# A minibinder against a PIN-family toxin

The target was a PIN-family toxin component of a toxin-antitoxin system from Bdellovibrionales, possibly a single domain of that protein.

Target sequence: MIRAVVDTNITVSALLFGGLPLKVVQAALSKKFIWVTSPFLIEEAERVMSSDKFGLTAHEMKTLTSPIFSIAEIVIPTQTINAIPRCPADNRVLECAVEGKCTYIVSGDRRDLLVLKKFQNVDIITARQFMDRI

Starting binder sequence: MRSKESRKYLKPMLNAQAQLIVLLFKDSPEAREAIEELLKALKELDESESDEEEEENIKKVFEALAEFWDRFGRSKRR

Structure prediction before any mutation:
Amino acid sequence: MIRAVVDTNITVSALLFGGLPLKVVQAALSKKFIWVTSPFLIEEAERVMSSDKFGLTAHEMKTLTSPIFSIAEIVIPTQTINAIPRCPADNRVLECAVEGKCTYIVSGDRRDLLVLKKFQNVDIITARQFMDRI
Amino acid sequence: MRSKESRKYLKPMLNAQAQLIVLLFKDSPEAREAIEELLKALKELDESESDEEEEENIKKVFEALAEFWDRFGRSKRR
Repeated sequence: MIRAVVDTNITVSALLFGGLPLKVVQAALSKKFIWVTSPFLIEEAERVMSSDKFGLTAHEMKTLTSPIFSIAEIVIPTQTINAIPRCPADNRVLECAVEGKCTYIVSGDRRDLLVLKKFQNVDIITARQFMDRI
Repeated sequence: MRSKESRKYLKPMLNAQAQLIVLLFKDSPEAREAIEELLKALKELDESESDEEEEENIKKVFEALAEFWDRFGRSKRR
């Protein structure tokens, strides 16, 4: 079964706007792939959702996010990767994918990450490319 | 009362959450009544006639969501 990390921007976009990002989450629900995530990626998504413009209480934010992440397999990275020194958050995505033994990282707008195209055995692709392959 | 701008963001978020619940639990008869209550709360939100009513109905949808996940969370993921 395909194992993939789904970038925080895709997760948040699924919750806010639907569309292609929501189709990625739906594919995980339909067990077309195993969604792998980490505490860092969960916290990153929650930090975005905590923006004042949304007006969410802490309880409301958790009500929206916790069930979505319950679909995912959570891994705790044990390796430190510094392949992208200018963007530490992108390294956290790489660490998650390696720990989770993933074949894909599905990314939307992480330019330094997408430029790599591949890291070790992990292909770094867009949501459009991913949905075409599953 | 949260701002009118925030309520504009929250209404699509709450609808997206309901869509995911319907998909996740579509074959779970034990969840059907709770899903119907959630959808009813969303309909009442959509029918709100004032800012005060809209805020109250947003809170009711959040309460229904929280209760739903308290009852059906994790046990449905198996």

All structures and binding effects described here are computational predictions, and none was measured by experiment.

## The first helix and the target's hydrophobic patch

Step 1 mutated the starting binder's Leu10 to Trp and Met13 to Leu, and predicted binding was much weaker. Both positions lie in the binder's first helix. Leu10 had rested against target Leu56, whereas the larger Trp only grazed Phe54, Gly55 and Leu56. Met13 had reached target Leu16, Met49 and Phe54; the shorter, branched Leu kept Leu16 but exchanged the others for Leu15, Leu56 and Leu64. Binder Ser6 also lost its hydrogen bond to the backbone of target Lys53. The pair probably fitted this greasy surface less well, though neither mutation could be blamed individually. The starting sequence remained the working design.

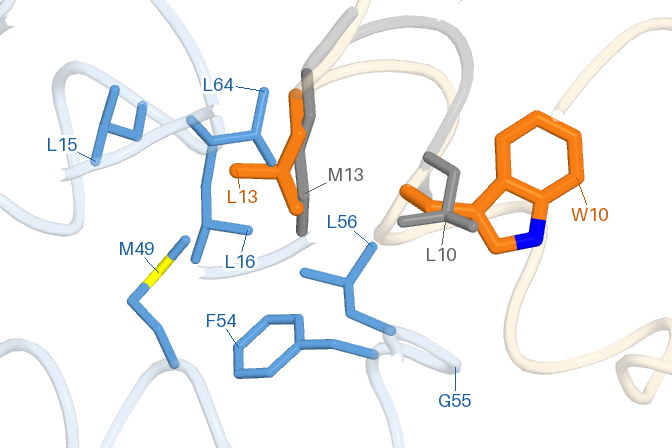
Leu10 to Trp and Met13 to Leu near target Leu16, Met49, Phe54 and Leu56, with old side chains in gray, new ones in orange and target residues in blue. Each close-up shows one of several predicted models, with close polar atoms joined by dashes; only those that persist from model to model count as bonds in the text.

In step 2, Gln17 to Lys in the first helix and Arg77 to Ile in the C-terminal tail were predicted to diminish binding sharply. Lys kept the hydrogen bond that Gln had made to the backbone of target Leu64 and added contact with Pro67. Ile kept contact with target Ser70 and added Ile71, while binder Leu24 lost target Leu29. The contacts did not explain so large a decline. One possibility was the cost of placing a charge among nonpolar residues at position 17. Both mutations were dropped.

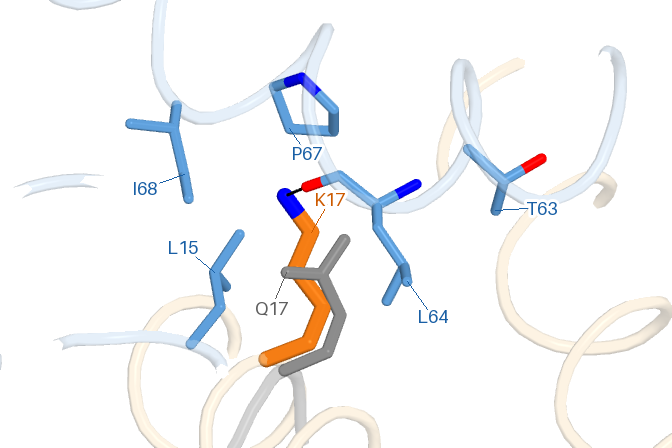
Gln17 to Lys beside target Leu15, Leu64 and Pro67.

Step 3 changed Met13 to Phe alone, and the modelled interface deteriorated greatly. The ring retained target Leu16 and Met49 and gained Leu15 and Leu64, but lost Phe54. Binder Leu20 also parted from target Leu22. Both replacements at position 13 had thus given up Phe54, suggesting that a slender, flexible chain suited this hollow better than a ring or a branch. Met13 stayed.

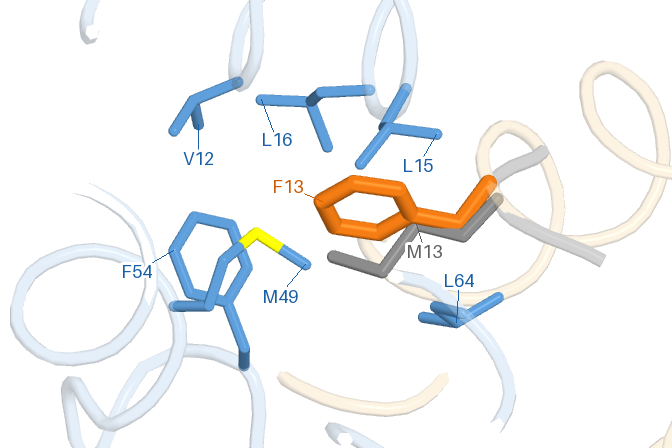
Met13 to Phe among target Leu15, Leu16, Met49, Phe54 and Leu64.

## Along the target helix bearing Glu60 and Leu64

Predicted affinity decreased steeply in step 4, which combined Leu65 to Lys with Arg77 to Gln. In the binder's third helix, Leu65 had only brushed target Thr63 and Leu64, and Lys lay more firmly against Thr63. Gln77 lost the contact Arg had made with target Ser70. These modest shifts gave no clear explanation. Replacing a leucine with a charged residue might have disturbed the binder's own helix packing, but the two effects were not separated, and the pair was discarded.

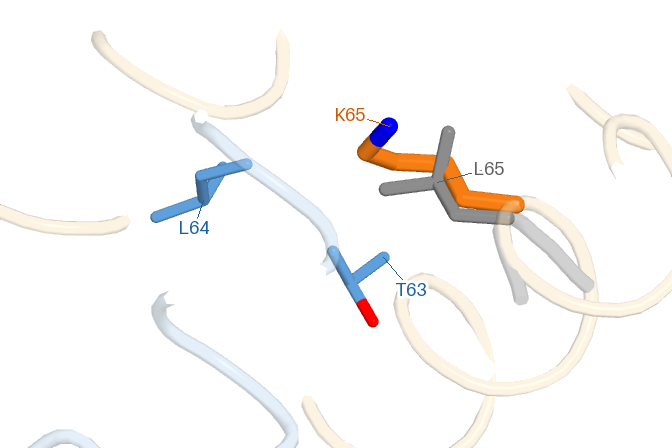
Leu65 to Lys next to target Thr63 and Leu64.

With Arg2 to Tyr in step 5, predicted binding was reduced. From the binder's N-terminal loop, Arg2 had formed a salt bridge with target Glu60 and a hydrogen bond to the backbone of Gly55. Tyr lay against Glu60 and hydrogen-bonded to it, but offered no positive charge and missed Gly55. Binder Phe62 also lost target Thr63. A neutral hydrogen bond appeared to be an incomplete substitute for what arginine supplied, and Arg2 was retained.

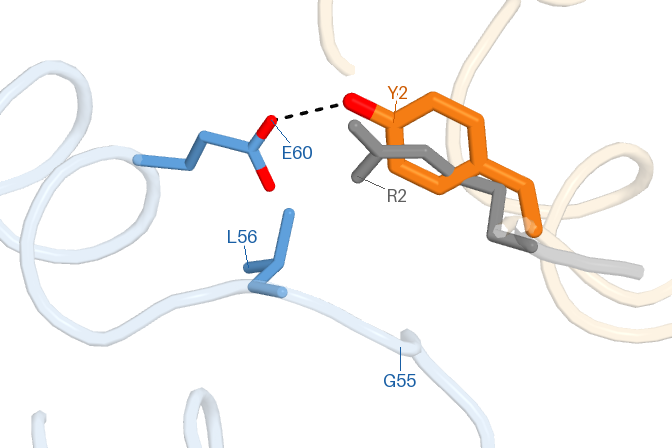
Arg2 to Tyr near target Gly55, Leu56 and Glu60.

Step 6 took Gln17 to Ala, and predicted binding was stronger. Gln had lain against target Leu64 and hydrogen-bonded to its backbone, whereas Ala made only slight contact with Leu15 and Leu64. The gains came nearby: binder Met13 and Ala16 both settled against target Leu15, and Met13 formed a backbone-to-backbone hydrogen bond with it. Removing a long polar side chain probably let the helix seat better on the nonpolar surface, a reading consistent with the earlier result for Lys. The Ala17 variant became the working design.

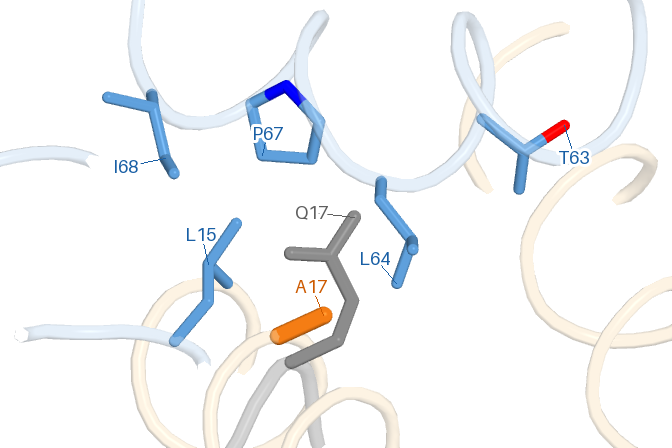
Gln17 to Ala beside target Leu15, Leu64 and Pro67.

## The chain ends and the surface around Ile68 and Ser70

Step 7 paired Ala66 to Tyr with Arg78 to Trp and left predicted binding essentially unchanged. In the third helix, Ala66 had scarcely reached target His59 and Thr63, and Tyr made firmer contact with His59. At the C-terminus, Arg78 had shared a backbone hydrogen bond with target Ser70 and lain along Ile71, Ala72 and Glu73, while Trp found no stable partner. Binder Leu20 and Leu65 lost target Leu29 and Thr63, respectively. Gains and losses may have cancelled, or these peripheral contacts may have mattered little. Neither mutation was kept.

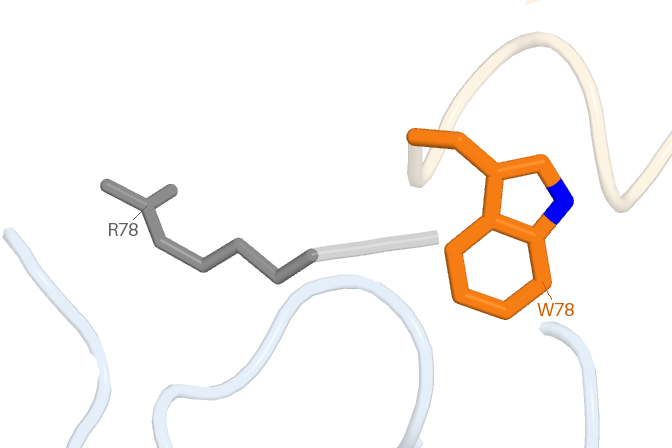
Arg78 to Trp, with the old binder superimposed on the new pose and no target residue near enough to be drawn.

Arg2 to Asn and Leu20 to Phe, in step 8, were predicted to diminish binding. The short, neutral Asn lost both the Glu60 salt bridge and the Gly55 hydrogen bond. Leu20, in the first helix, had nestled among target Leu22, Val25, Leu29 and Ile68; Phe gave up Leu22 and extended toward Pro67 and Ile71. Binder Ser6 lost target Phe54, and Met13 lost its backbone bond to Leu15. Because replacing Arg2 had already been costly in step 5, the decline could not be assigned to Phe20. The working design stood.

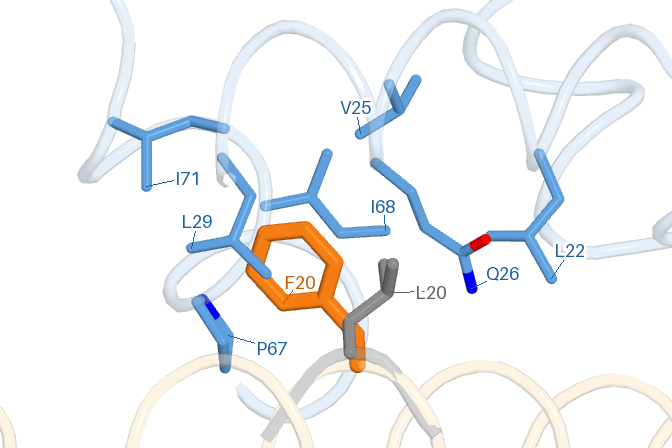
Leu20 to Phe among target Leu22, Val25, Leu29, Pro67, Ile68 and Ile71.

In step 9, Arg77 to Lys made no appreciable difference to predicted affinity. Both positively charged side chains merely skimmed target Ser70. Neighbouring binder Arg78 lost its backbone bond to Ser70 and its contact with Ala72 at no evident cost, a hint that the tail contributed little. The mutation was not adopted.

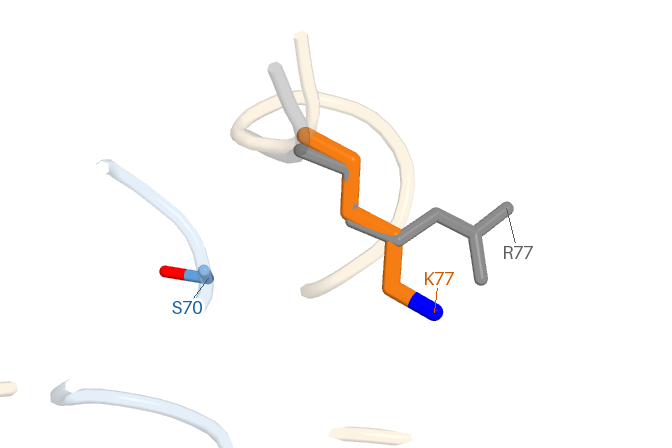
Arg77 to Lys beside target Ser70.

## The edge formed by Lys53 and Phe54

Step 10 introduced Arg2 to Gln and Tyr9 to Leu, and the modelled interface deteriorated severely. Neither new side chain held any lasting contact with the target. Gln gave up Gly55 and Glu60, although binder Arg7 took over both interactions. Leu lost the contacts that Tyr9, in the first helix, had made with target Leu16, Lys53 and Phe54. Binder Ser6 lost Phe54 as well, Met13 and Arg78 lost their backbone bonds, and Arg78 came near the like charge of target Lys31. Since Arg7 stood in for Arg2, loss of the broad aromatic ring was a plausible contributor, though it was not tested alone. Both mutations were set aside.

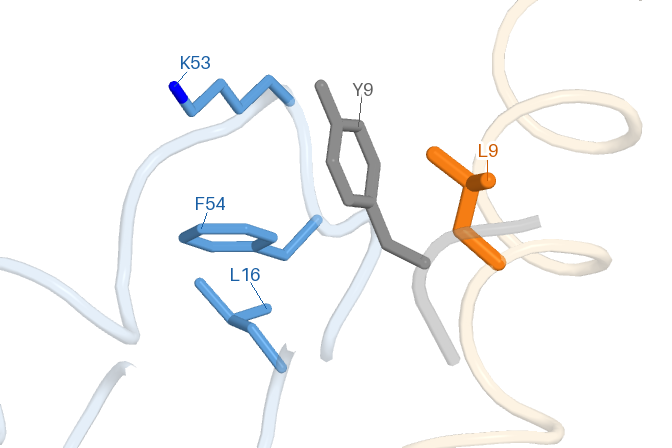
Tyr9 to Leu near target Leu16, Lys53 and Phe54.

Predicted binding was also far weaker after step 11, Ser6 to Tyr. Near the start of the first helix, Ser had hydrogen-bonded to the backbone of target Lys53 and touched Phe54. Tyr bonded to the backbone of Asp52 instead and spread across Lys53, Phe54 and Gly55. At the binder's opposite end, Arg78 lost target Ser70, Ile71 and Ala72. The bulky ring may have displaced the helix from a spot where a small hydroxyl fitted closely, so the wider local contact brought no benefit. Ser6 was preserved.

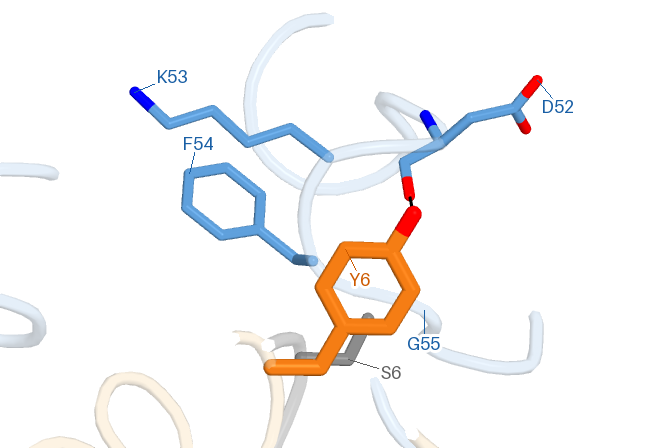
Ser6 to Tyr against target Asp52, Lys53, Phe54 and Gly55.

## The backbone at Leu15 and the binder's tail

Step 12 combined Ala16 to Asn with Lys76 to Ile, and predicted affinity increased. In the first helix, Asn kept the contacts Ala had made with target Leu15 and Leu22 and added hydrogen bonds to the backbones of Ala14 and Leu15. Carbonyl groups at the end of a helix often lack partners, and a short amide is well suited to supply one. At the end of the third helix, Ile76 only grazed target Ser70 and Ile71, as Lys had. Binder Met13 lost its backbone bond to Leu15, and Arg78 lost Ala72. The contacts pointed to Asn16 as the likelier cause, without isolating it. Both mutations joined Ala17 in the working design.

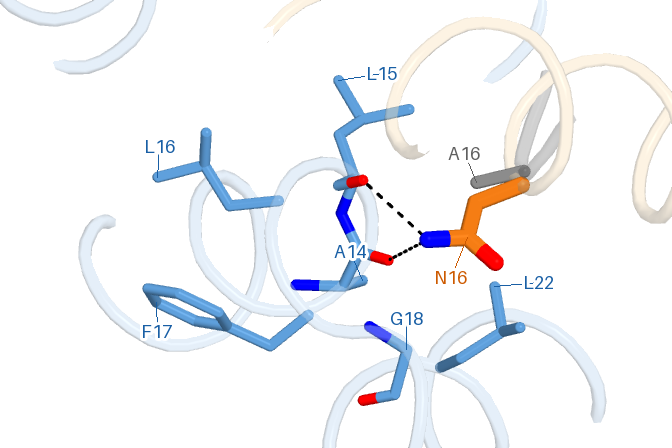
Ala16 to Asn beside target Ala14, Leu15 and Leu22.

Predicted binding was about the same with Arg78 to Gln in step 13. By then Arg78 made only glancing contact with target Ser70 and Ala72, and Gln made none that persisted. The terminal charge seemed dispensable, but removing it offered no advantage, so Arg stayed.

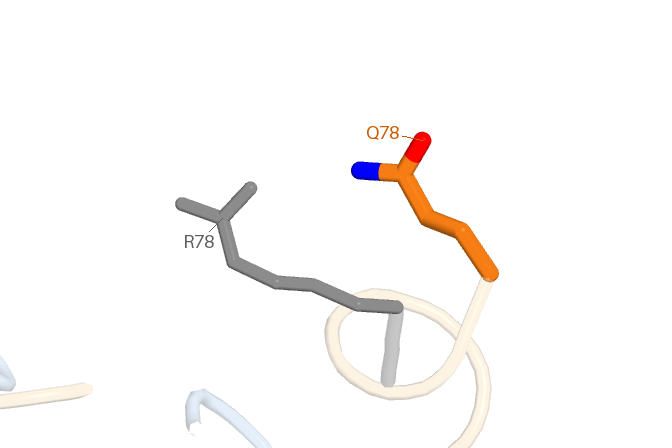
Arg78 to Gln, with the old binder overlaid on the new pose and no target residue within drawing range.

Step 14 revisited Arg77 to Lys in the updated working design, and the modelled interface was effectively unaltered. Each side chain again only brushed target Ser70, as might be expected of similar residues on a loosely engaged tail. The working design kept Arg77.

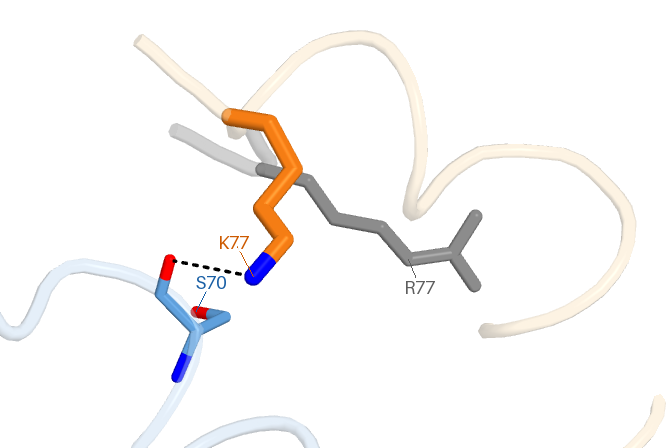
Arg77 to Lys near target Ser70.

## The flanks of the hydrophobic patch

In step 15, Phe62 to Tyr reduced predicted binding. From the third helix, both rings lay against target Leu56, Glu60, Thr63 and Leu64, and binder Tyr9 even gained Leu16, so lost contacts could not account for the result. The added hydroxyl made no hydrogen bond to the target, and partly burying it may have cost favourable interactions with water. Phe62 remained.

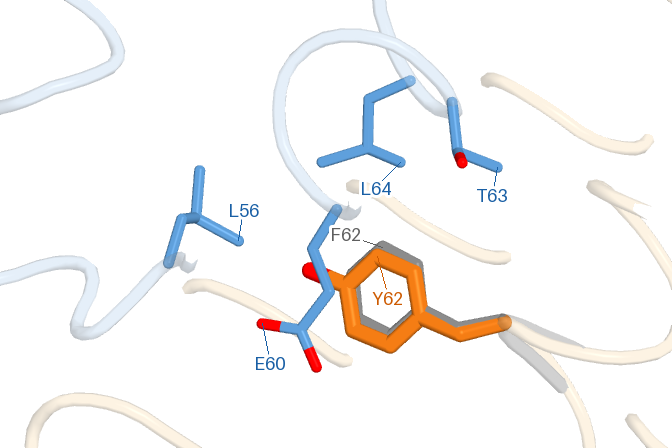
Phe62 to Tyr against target Leu56, Glu60, Thr63 and Leu64.

Step 16, Pro12 to Ala, left predicted affinity roughly level. Either residue had only marginal contact with target Leu15 and Leu16. Binder Tyr9 gained Leu16, while Met13 lost Met49. Alanine usually suits a helix better than proline, but no net benefit appeared in this part of the first helix, and the mutation was not carried forward.

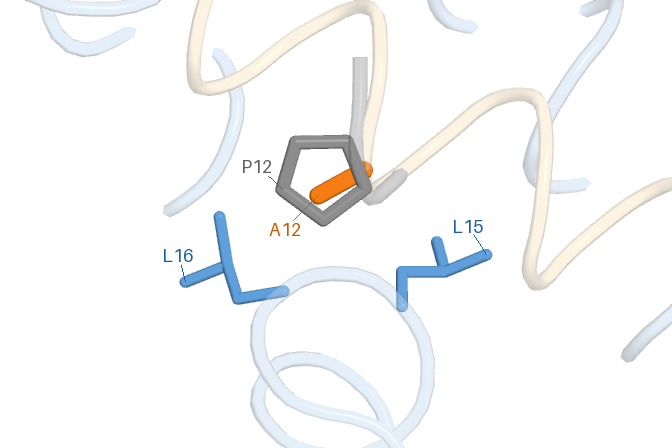
Pro12 to Ala near target Leu15 and Leu16.

## The interface as a whole

The best design overall came from step 12 and carried Ala16 to Asn, Gln17 to Ala and Lys76 to Ile. Its predicted binding was much stronger than that of the starting binder, and its interface was modelled with confidence.

Final binder sequence: MRSKESRKYLKPMLNNAAQLIVLLFKDSPEAREAIEELLKALKELDESESDEEEEENIKKVFEALAEFWDRFGRSIRR

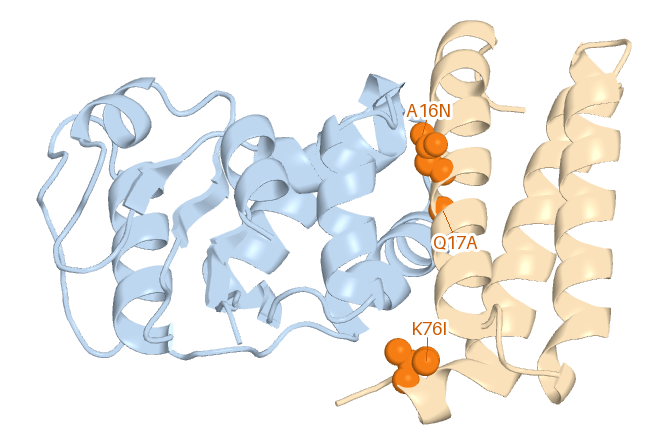
The whole final complex, with the target in pale blue, the binder in pale orange and side chains that differ from the start as orange spheres.

The predictions favored a closely seated first helix on this target's nonpolar surface. That meant flexible Met at binder position 13, among target Leu15, Leu16, Met49, Phe54 and Leu64, and small Ala at 17. Phe62 supported it from the third helix with a ring free of polar groups. Tyr9 over target Lys53 and Phe54, Leu10 on Leu56, and Leu20 between Leu22 and Ile68 extended the packing, although each was varied only alongside another mutation. Binder Leu24 and Trp69, never varied, covered target Leu29 and Pro67.

At the rim, the models preferred polar groups matched to specific partners: Arg2 for target Glu60 and Gly55, small Ser6 for the Lys53 backbone, and probably Asn16 for the Ala14 and Leu15 backbones. They disfavored aromatic bulk at positions 6 and 13, long polar side chains at 17, a hydroxyl on the ring at 62, and loss of the charge at 2. Mutations made singly at 12, 77 and 78 had little predicted effect. Across the interface, the predictions rewarded side chains of fitting size and polarity more than added contact.